# Shaping a minibinder against prefoldin subunit beta

The starting design was an 89-residue minibinder whose third strand paired, backbone to backbone, with a strand of its target, prefoldin subunit beta. Two binder helices covered the target's strands, while the binder's sheet and a loop met the target's helices. All structures and binding effects here were predicted by computation, and none was measured.

Target sequence: MSGEEISPQLQDQINRLQQARAQLQMISQQRQQVEIQLKETEEALKEIEAVTEKTPIYKSIGALLIKTKGKSDIKKELASTKESLELRKTTLEKQEGRSRERLTELQSKVESSLKLAGGTGPLNG

Starting binder sequence: MSAAERRRRRVEAYLRFAEESRDDPFYHAAAVVAARVVADPEYRRRGGVQRFELGDVEVTFIFLRGEDGEDDDGELPRVVARPLDDDDQ

Each variant was built on, and compared with, the best design so far. Changes were carried forward only where stated.

## The sheet and second helix

The change p.Thr60Asn replaced a second-strand threonine that only grazed target Glu47. It was computed to be unfavorable. The variant could not be reliably placed on the target, so contacts offered no explanation, though asparagine generally suits strands less well than threonine.

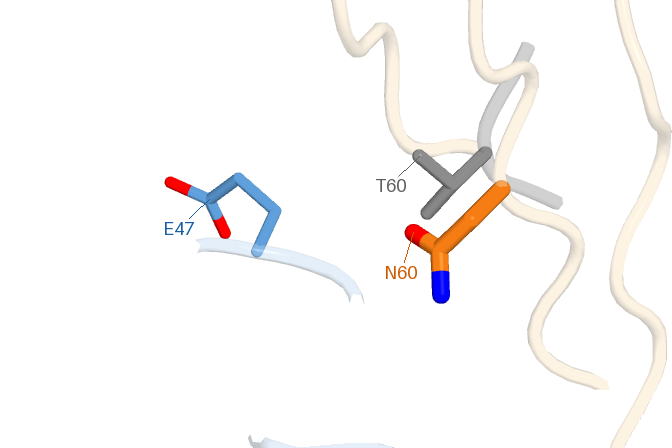
Binder p.Thr60Asn near target Glu47, with the old side chain gray, the new one orange and the target blue. These views use one predicted model apiece and draw its polar contacts as dashes; the text counts only contacts that most of the models share.

In the second helix, p.Ala30Lys altered an alanine resting against target Tyr58. This was predicted to destabilize the complex greatly. No dependable arrangement emerged; a long, charged side chain probably could not fit where a methyl group had sat.

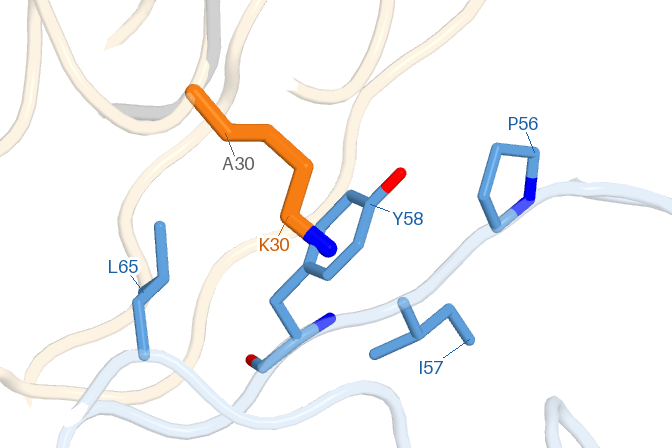
Binder p.Ala30Lys laid onto the earlier pose, near target Tyr58 and Leu65.

On the third strand, p.Val80Ile enlarged a valine touching target Ile57. The change was computed to be favorable and was carried forward. Isoleucine met target Ile48 and Val51 instead, suggesting that its extra carbon reached further into this nonpolar patch.

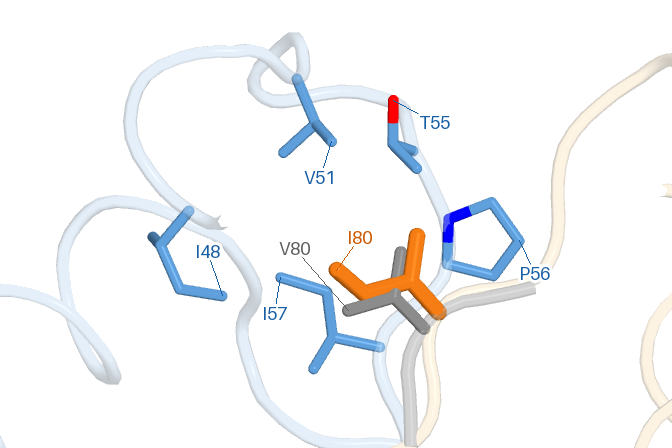
Binder p.Val80Ile among target Ile48, Val51 and Ile57.

Next came p.Ala31Tyr + p.Arg65Lys + p.Val79Trp. Binder Ala31 had brushed target Leu65; the loop arginine had contacted target Ile36, Gln37 and Glu40; and binder Val79 had paired with target Tyr58. Together they were computed to be strongly unfavorable. The binder shifted: tyrosine engaged target Leu65, lysine lacked the salt bridge to target Glu40, and tryptophan paired with target Ser60. Altered strand pairing may have mattered, but no single change could be blamed.

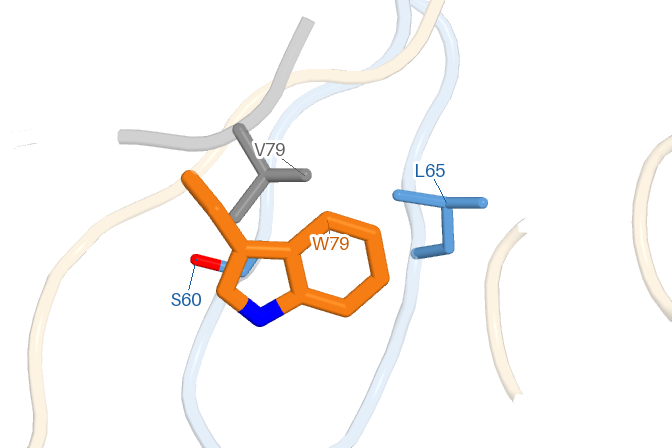
Binder p.Val79Trp near target Ser60 and Leu65, with the old binder laid onto the new pose.

The second-helix tyrosine replaced in p.Tyr27Trp had lain against target Tyr58 and Leu65, hydrogen bonding to the latter's backbone. A large destabilization of the complex was predicted. Tryptophan reached target Lys67 but lost that bond, and binder Tyr14 lost contacts with target Gly62 and Ala63. The larger ring may have unsettled the neighboring helix.

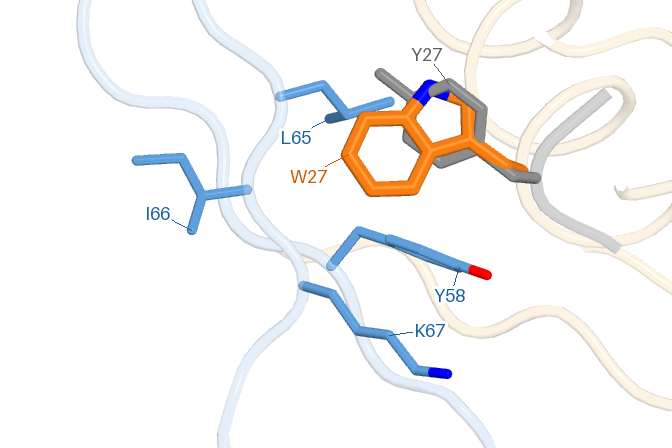
Binder p.Tyr27Trp beside target Tyr58, Leu65 and Lys67.

## Around the target's glutamates and Leu65

On the first strand, p.Val49His replaced a valine lying against target Glu47. The variant was computed to be unfavorable. Histidine added a hydrogen bond to that glutamate, but binder Tyr14 and Val79 lost packing elsewhere, so accommodating the ring may have cost more than the bond returned.

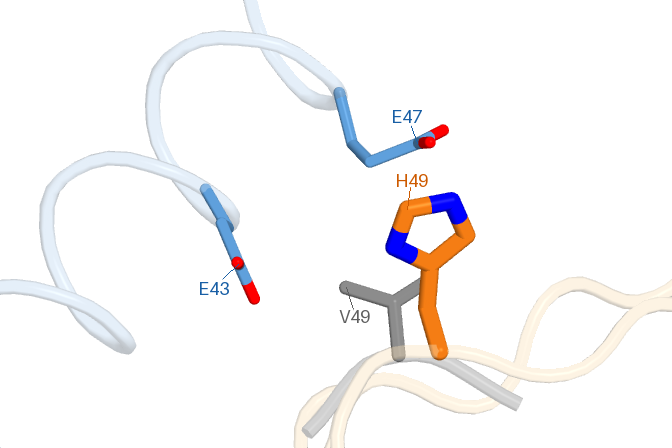
Binder p.Val49His near target Glu43 and Glu47.

With p.Ala31Ile, the second-helix alanine at the fringe of target Leu65 was changed alone. Predicted stability stayed about the same. Isoleucine made fuller contact with that leucine, apparently to little benefit.

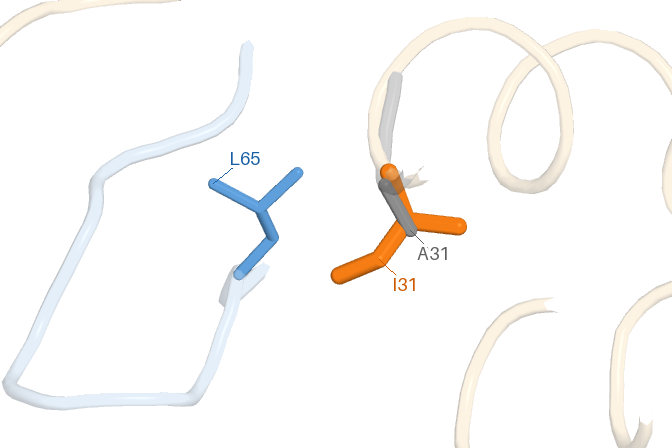
Binder p.Ala31Ile beside target Leu65.

The change p.Val49Ala trimmed the valine next to target Glu47. Its computed effect was essentially neutral. Alanine still touched the glutamate, suggesting that a small side chain sufficed here.

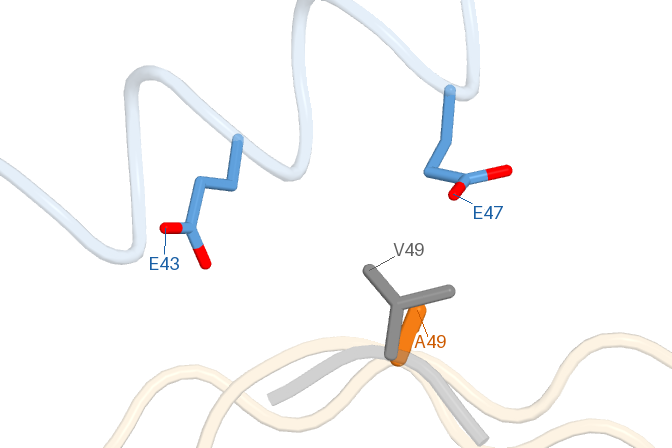
Binder p.Val49Ala near target Glu43 and Glu47.

In the loop, p.Arg65Gln removed the arginine that touched target Ile36, formed a salt bridge with target Glu40, and made backbone hydrogen bonds to target Gln37 and Glu40. It was predicted to destabilize the complex. Glutamine merely rested against target Gln37, and losing the charge pair and hydrogen bonds probably loosened the loop's hold.

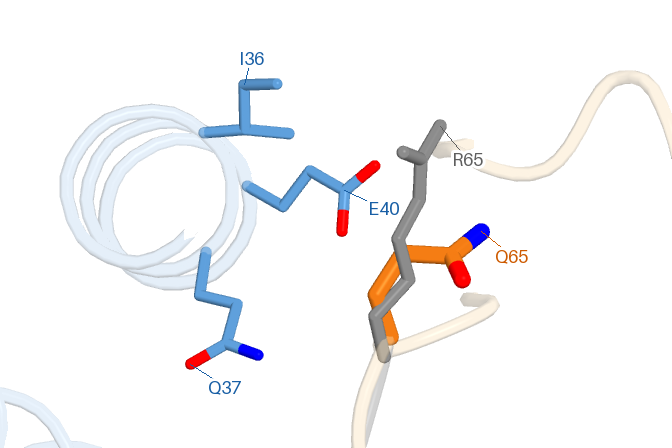
Binder p.Arg65Gln near target Ile36, Gln37 and Glu40.

Another variant, p.Tyr27Arg, replaced the ring that spanned target Tyr58 and Leu65. This was computed to be highly unfavorable. Arginine kept the contacts with target Tyr58 but none with Leu65, and binder Arg10 lost its hydrogen bond to target Gly62. A flexible, charged chain was probably a poor cover for this largely nonpolar surface.

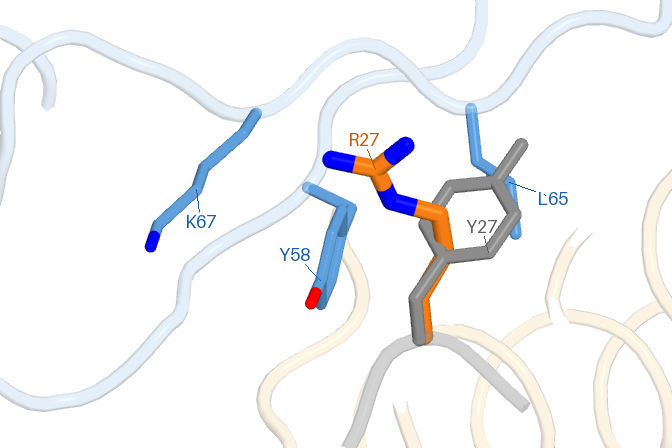
Binder p.Tyr27Arg beside target Tyr58, Leu65 and Lys67.

## The pairing strand and its surroundings

The change p.Ile80Phe put a ring where isoleucine had met target Ile48 and Val51. The complex was predicted to be destabilized. Phenylalanine kept both neighbors and added target Glu47 and Ile57, so lost contacts were not the explanation; the ring may have been too bulky to sit comfortably.

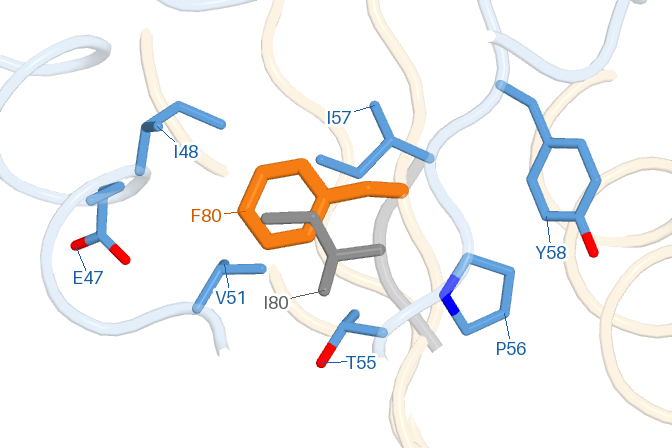
Binder p.Ile80Phe among target Glu47, Ile48, Val51 and Ile57.

On the same strand, p.Arg78Leu replaced an arginine that formed a salt bridge with target Glu77 but lay against the similarly charged target Lys59. It was predicted to stabilize the complex and joined p.Val80Ile in the best design so far. Leucine nestled against target Lys59, Ile74 and Leu78, while binder Glu67 gained a salt bridge to target Arg88. Nonpolar packing and relief from repulsion plausibly outweighed the lost charge pair.

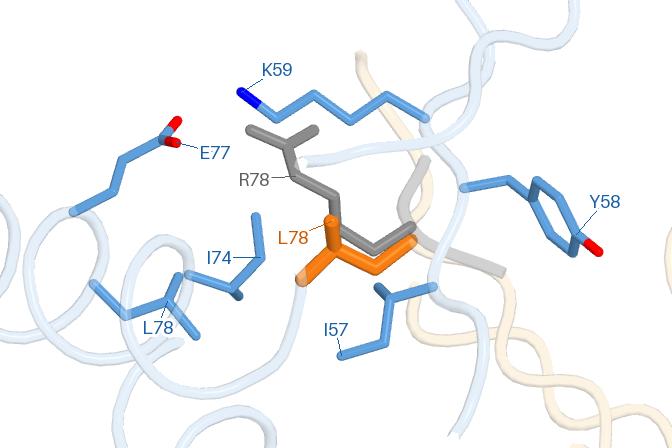
Binder p.Arg78Leu among target Lys59, Ile74, Glu77 and Leu78.

The loop glutamate now paired with target Arg88 was shortened by p.Glu67Asp. No appreciable difference was computed. Aspartate kept the salt bridge and added a hydrogen bond to target Gln37, so either acid seemed to serve.

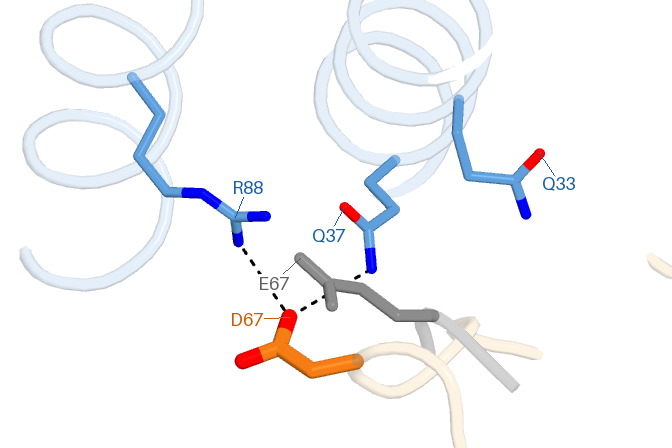
Binder p.Glu67Asp near target Gln37 and Arg88.

In the first helix, p.Ala13Tyr enlarged an alanine that scarcely reached target Ala63. This left predicted stability about level. Tyrosine leaned on that residue, but covering so small a side chain probably offered little.

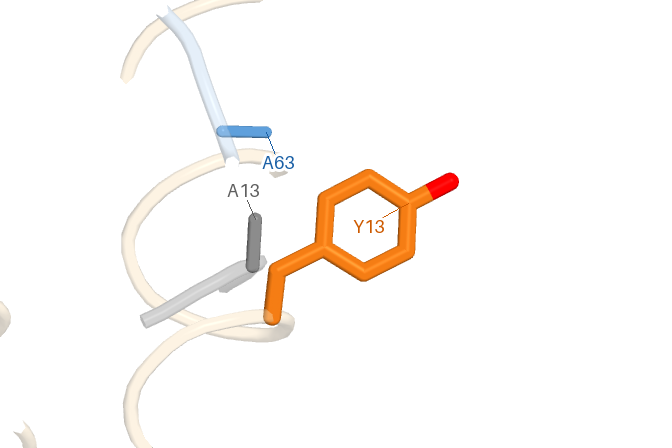
Binder p.Ala13Tyr beside target Ala63.

Three changes came together in p.Tyr27Phe + p.Pro77Ala + p.Ile80Val. The tyrosine had contacted target Tyr58 and Leu65, the proline had paired with and touched target Ser60, and the isoleucine had met target Ile48 and Val51. The combination was computed to be favorable, and all three were kept. Phenylalanine preserved the ring's packing without the hydrogen bond to target Leu65, alanine kept the backbone pairing, and valine returned to target Ile57. Removing proline may have eased the strand, or phenylalanine may have suited the nonpolar surface, but no change was tested alone in this design.

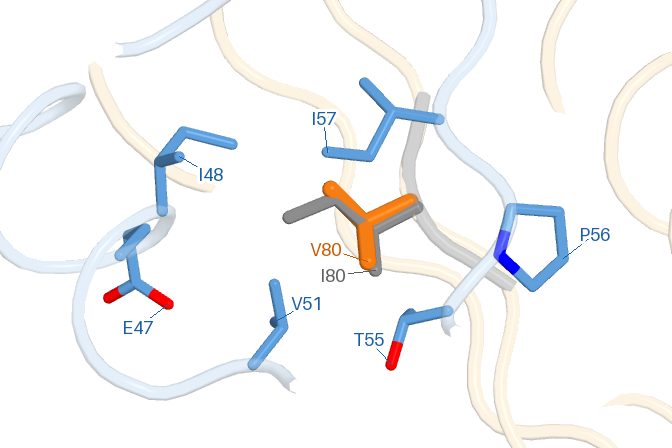
Binder p.Ile80Val among target Ile48, Val51 and Ile57.

## Facing the target's helices

In p.Gly48Leu + p.Glu67Ala + p.Leu78Phe, the original loop glycine had bonded through its backbone to target Glu40, the glutamate had paired with target Arg88, and the leucine had sat among target Ile48, Ile74 and Leu78. The set was predicted to destabilize the complex severely. The new leucine touched target Glu40 without the hydrogen bond, alanine made no lasting contact, and phenylalanine traded target Ile48 for Ile57 and Lys59. Lost polar bonds or added bulk could have been responsible.

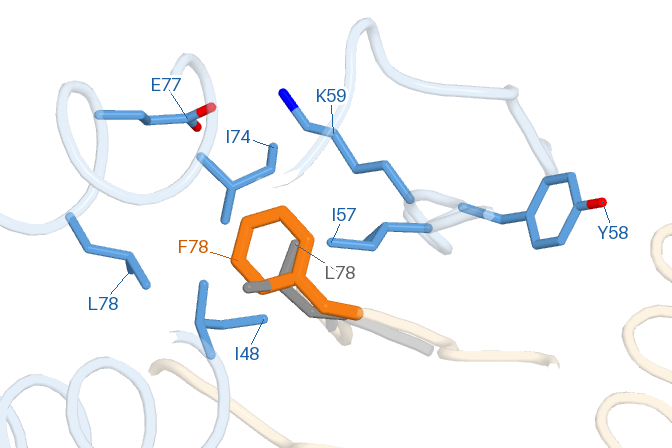
Binder p.Leu78Phe among target Ile48, Ile57, Lys59, Ile74 and Leu78.

The change p.Leu78Asp placed an acid where leucine had contacted target Ile48, Ile74 and Leu78. Its computed effect was strongly unfavorable. Aspartate formed a salt bridge with target Lys59 but, of those three target neighbors, kept only Ile74. The bridge probably could not repay the cost of putting a charge in nonpolar surroundings.

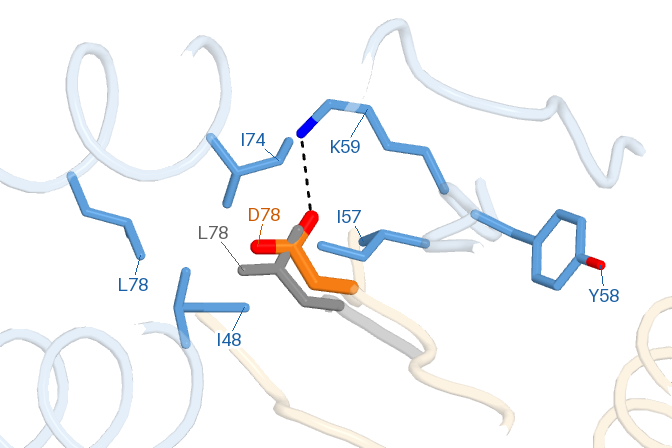
Binder p.Leu78Asp among target Ile48, Lys59, Ile74 and Leu78.

With p.Val49Tyr, the valine beside target Glu47 became aromatic. This was predicted to destabilize the complex. Tyrosine still touched the glutamate, but despite some gains elsewhere, binder Gly48 and Asp73 lost backbone hydrogen bonds to target Glu40 and Gly62, respectively. As with histidine, a ring here seemed to disturb the wider fit.

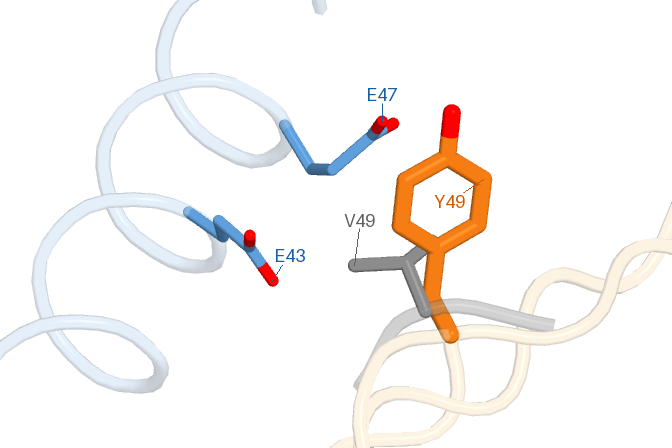
Binder p.Val49Tyr near target Glu43 and Glu47.

## The whole interface

The best design overall carried p.Tyr27Phe + p.Pro77Ala + p.Arg78Leu, with binder position 80 back at valine. It was computed to be far more favorable than the start, and its interface was predicted with confidence.

Final binder sequence: MSAAERRRRRVEAYLRFAEESRDDPFFHAAAVVAARVVADPEYRRRGGVQRFELGDVEVTFIFLRGEDGEDDDGELALVVARPLDDDDQ

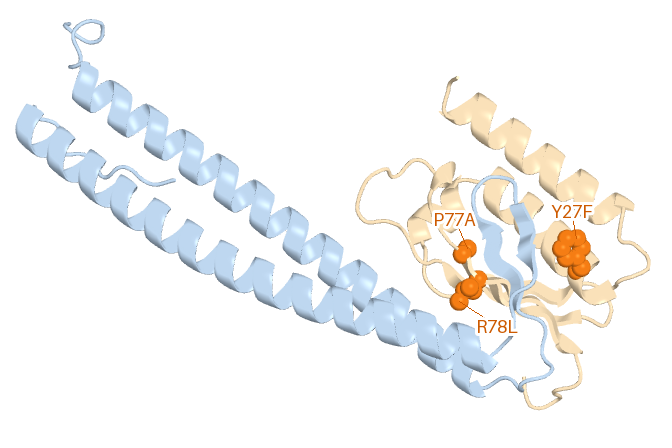
The final complex, with the target pale blue, the binder pale orange and side chains that differ from the start as orange spheres.

The predictions favored a binder whose residues 77, 79 and 81 paired with the backbone of target Ser60, Tyr58 and Pro56. Between them, medium-sized nonpolar side chains did best: leucine at binder position 78, facing target Ile48, Ile74 and Leu78, and valine or isoleucine at 80. Over the target's strands, the favored design retained binder Arg10, Tyr14 and Phe17, with a single aromatic ring at 27 and alanine at 30. Along the target's helices, it had a small residue at binder position 49, arginine at 65 for target Glu40, and an acid at 67 for target Arg88.

In the binder, the predictions disfavored charge at 27 or 78, lysine at 30, tryptophan at 27, rings at 49 or 80, asparagine at 60 and glutamine at 65. Enlarging position 13 or 31 alone brought no computed gain. Matching a side chain's size and polarity to its site appeared to matter more than adding contacts.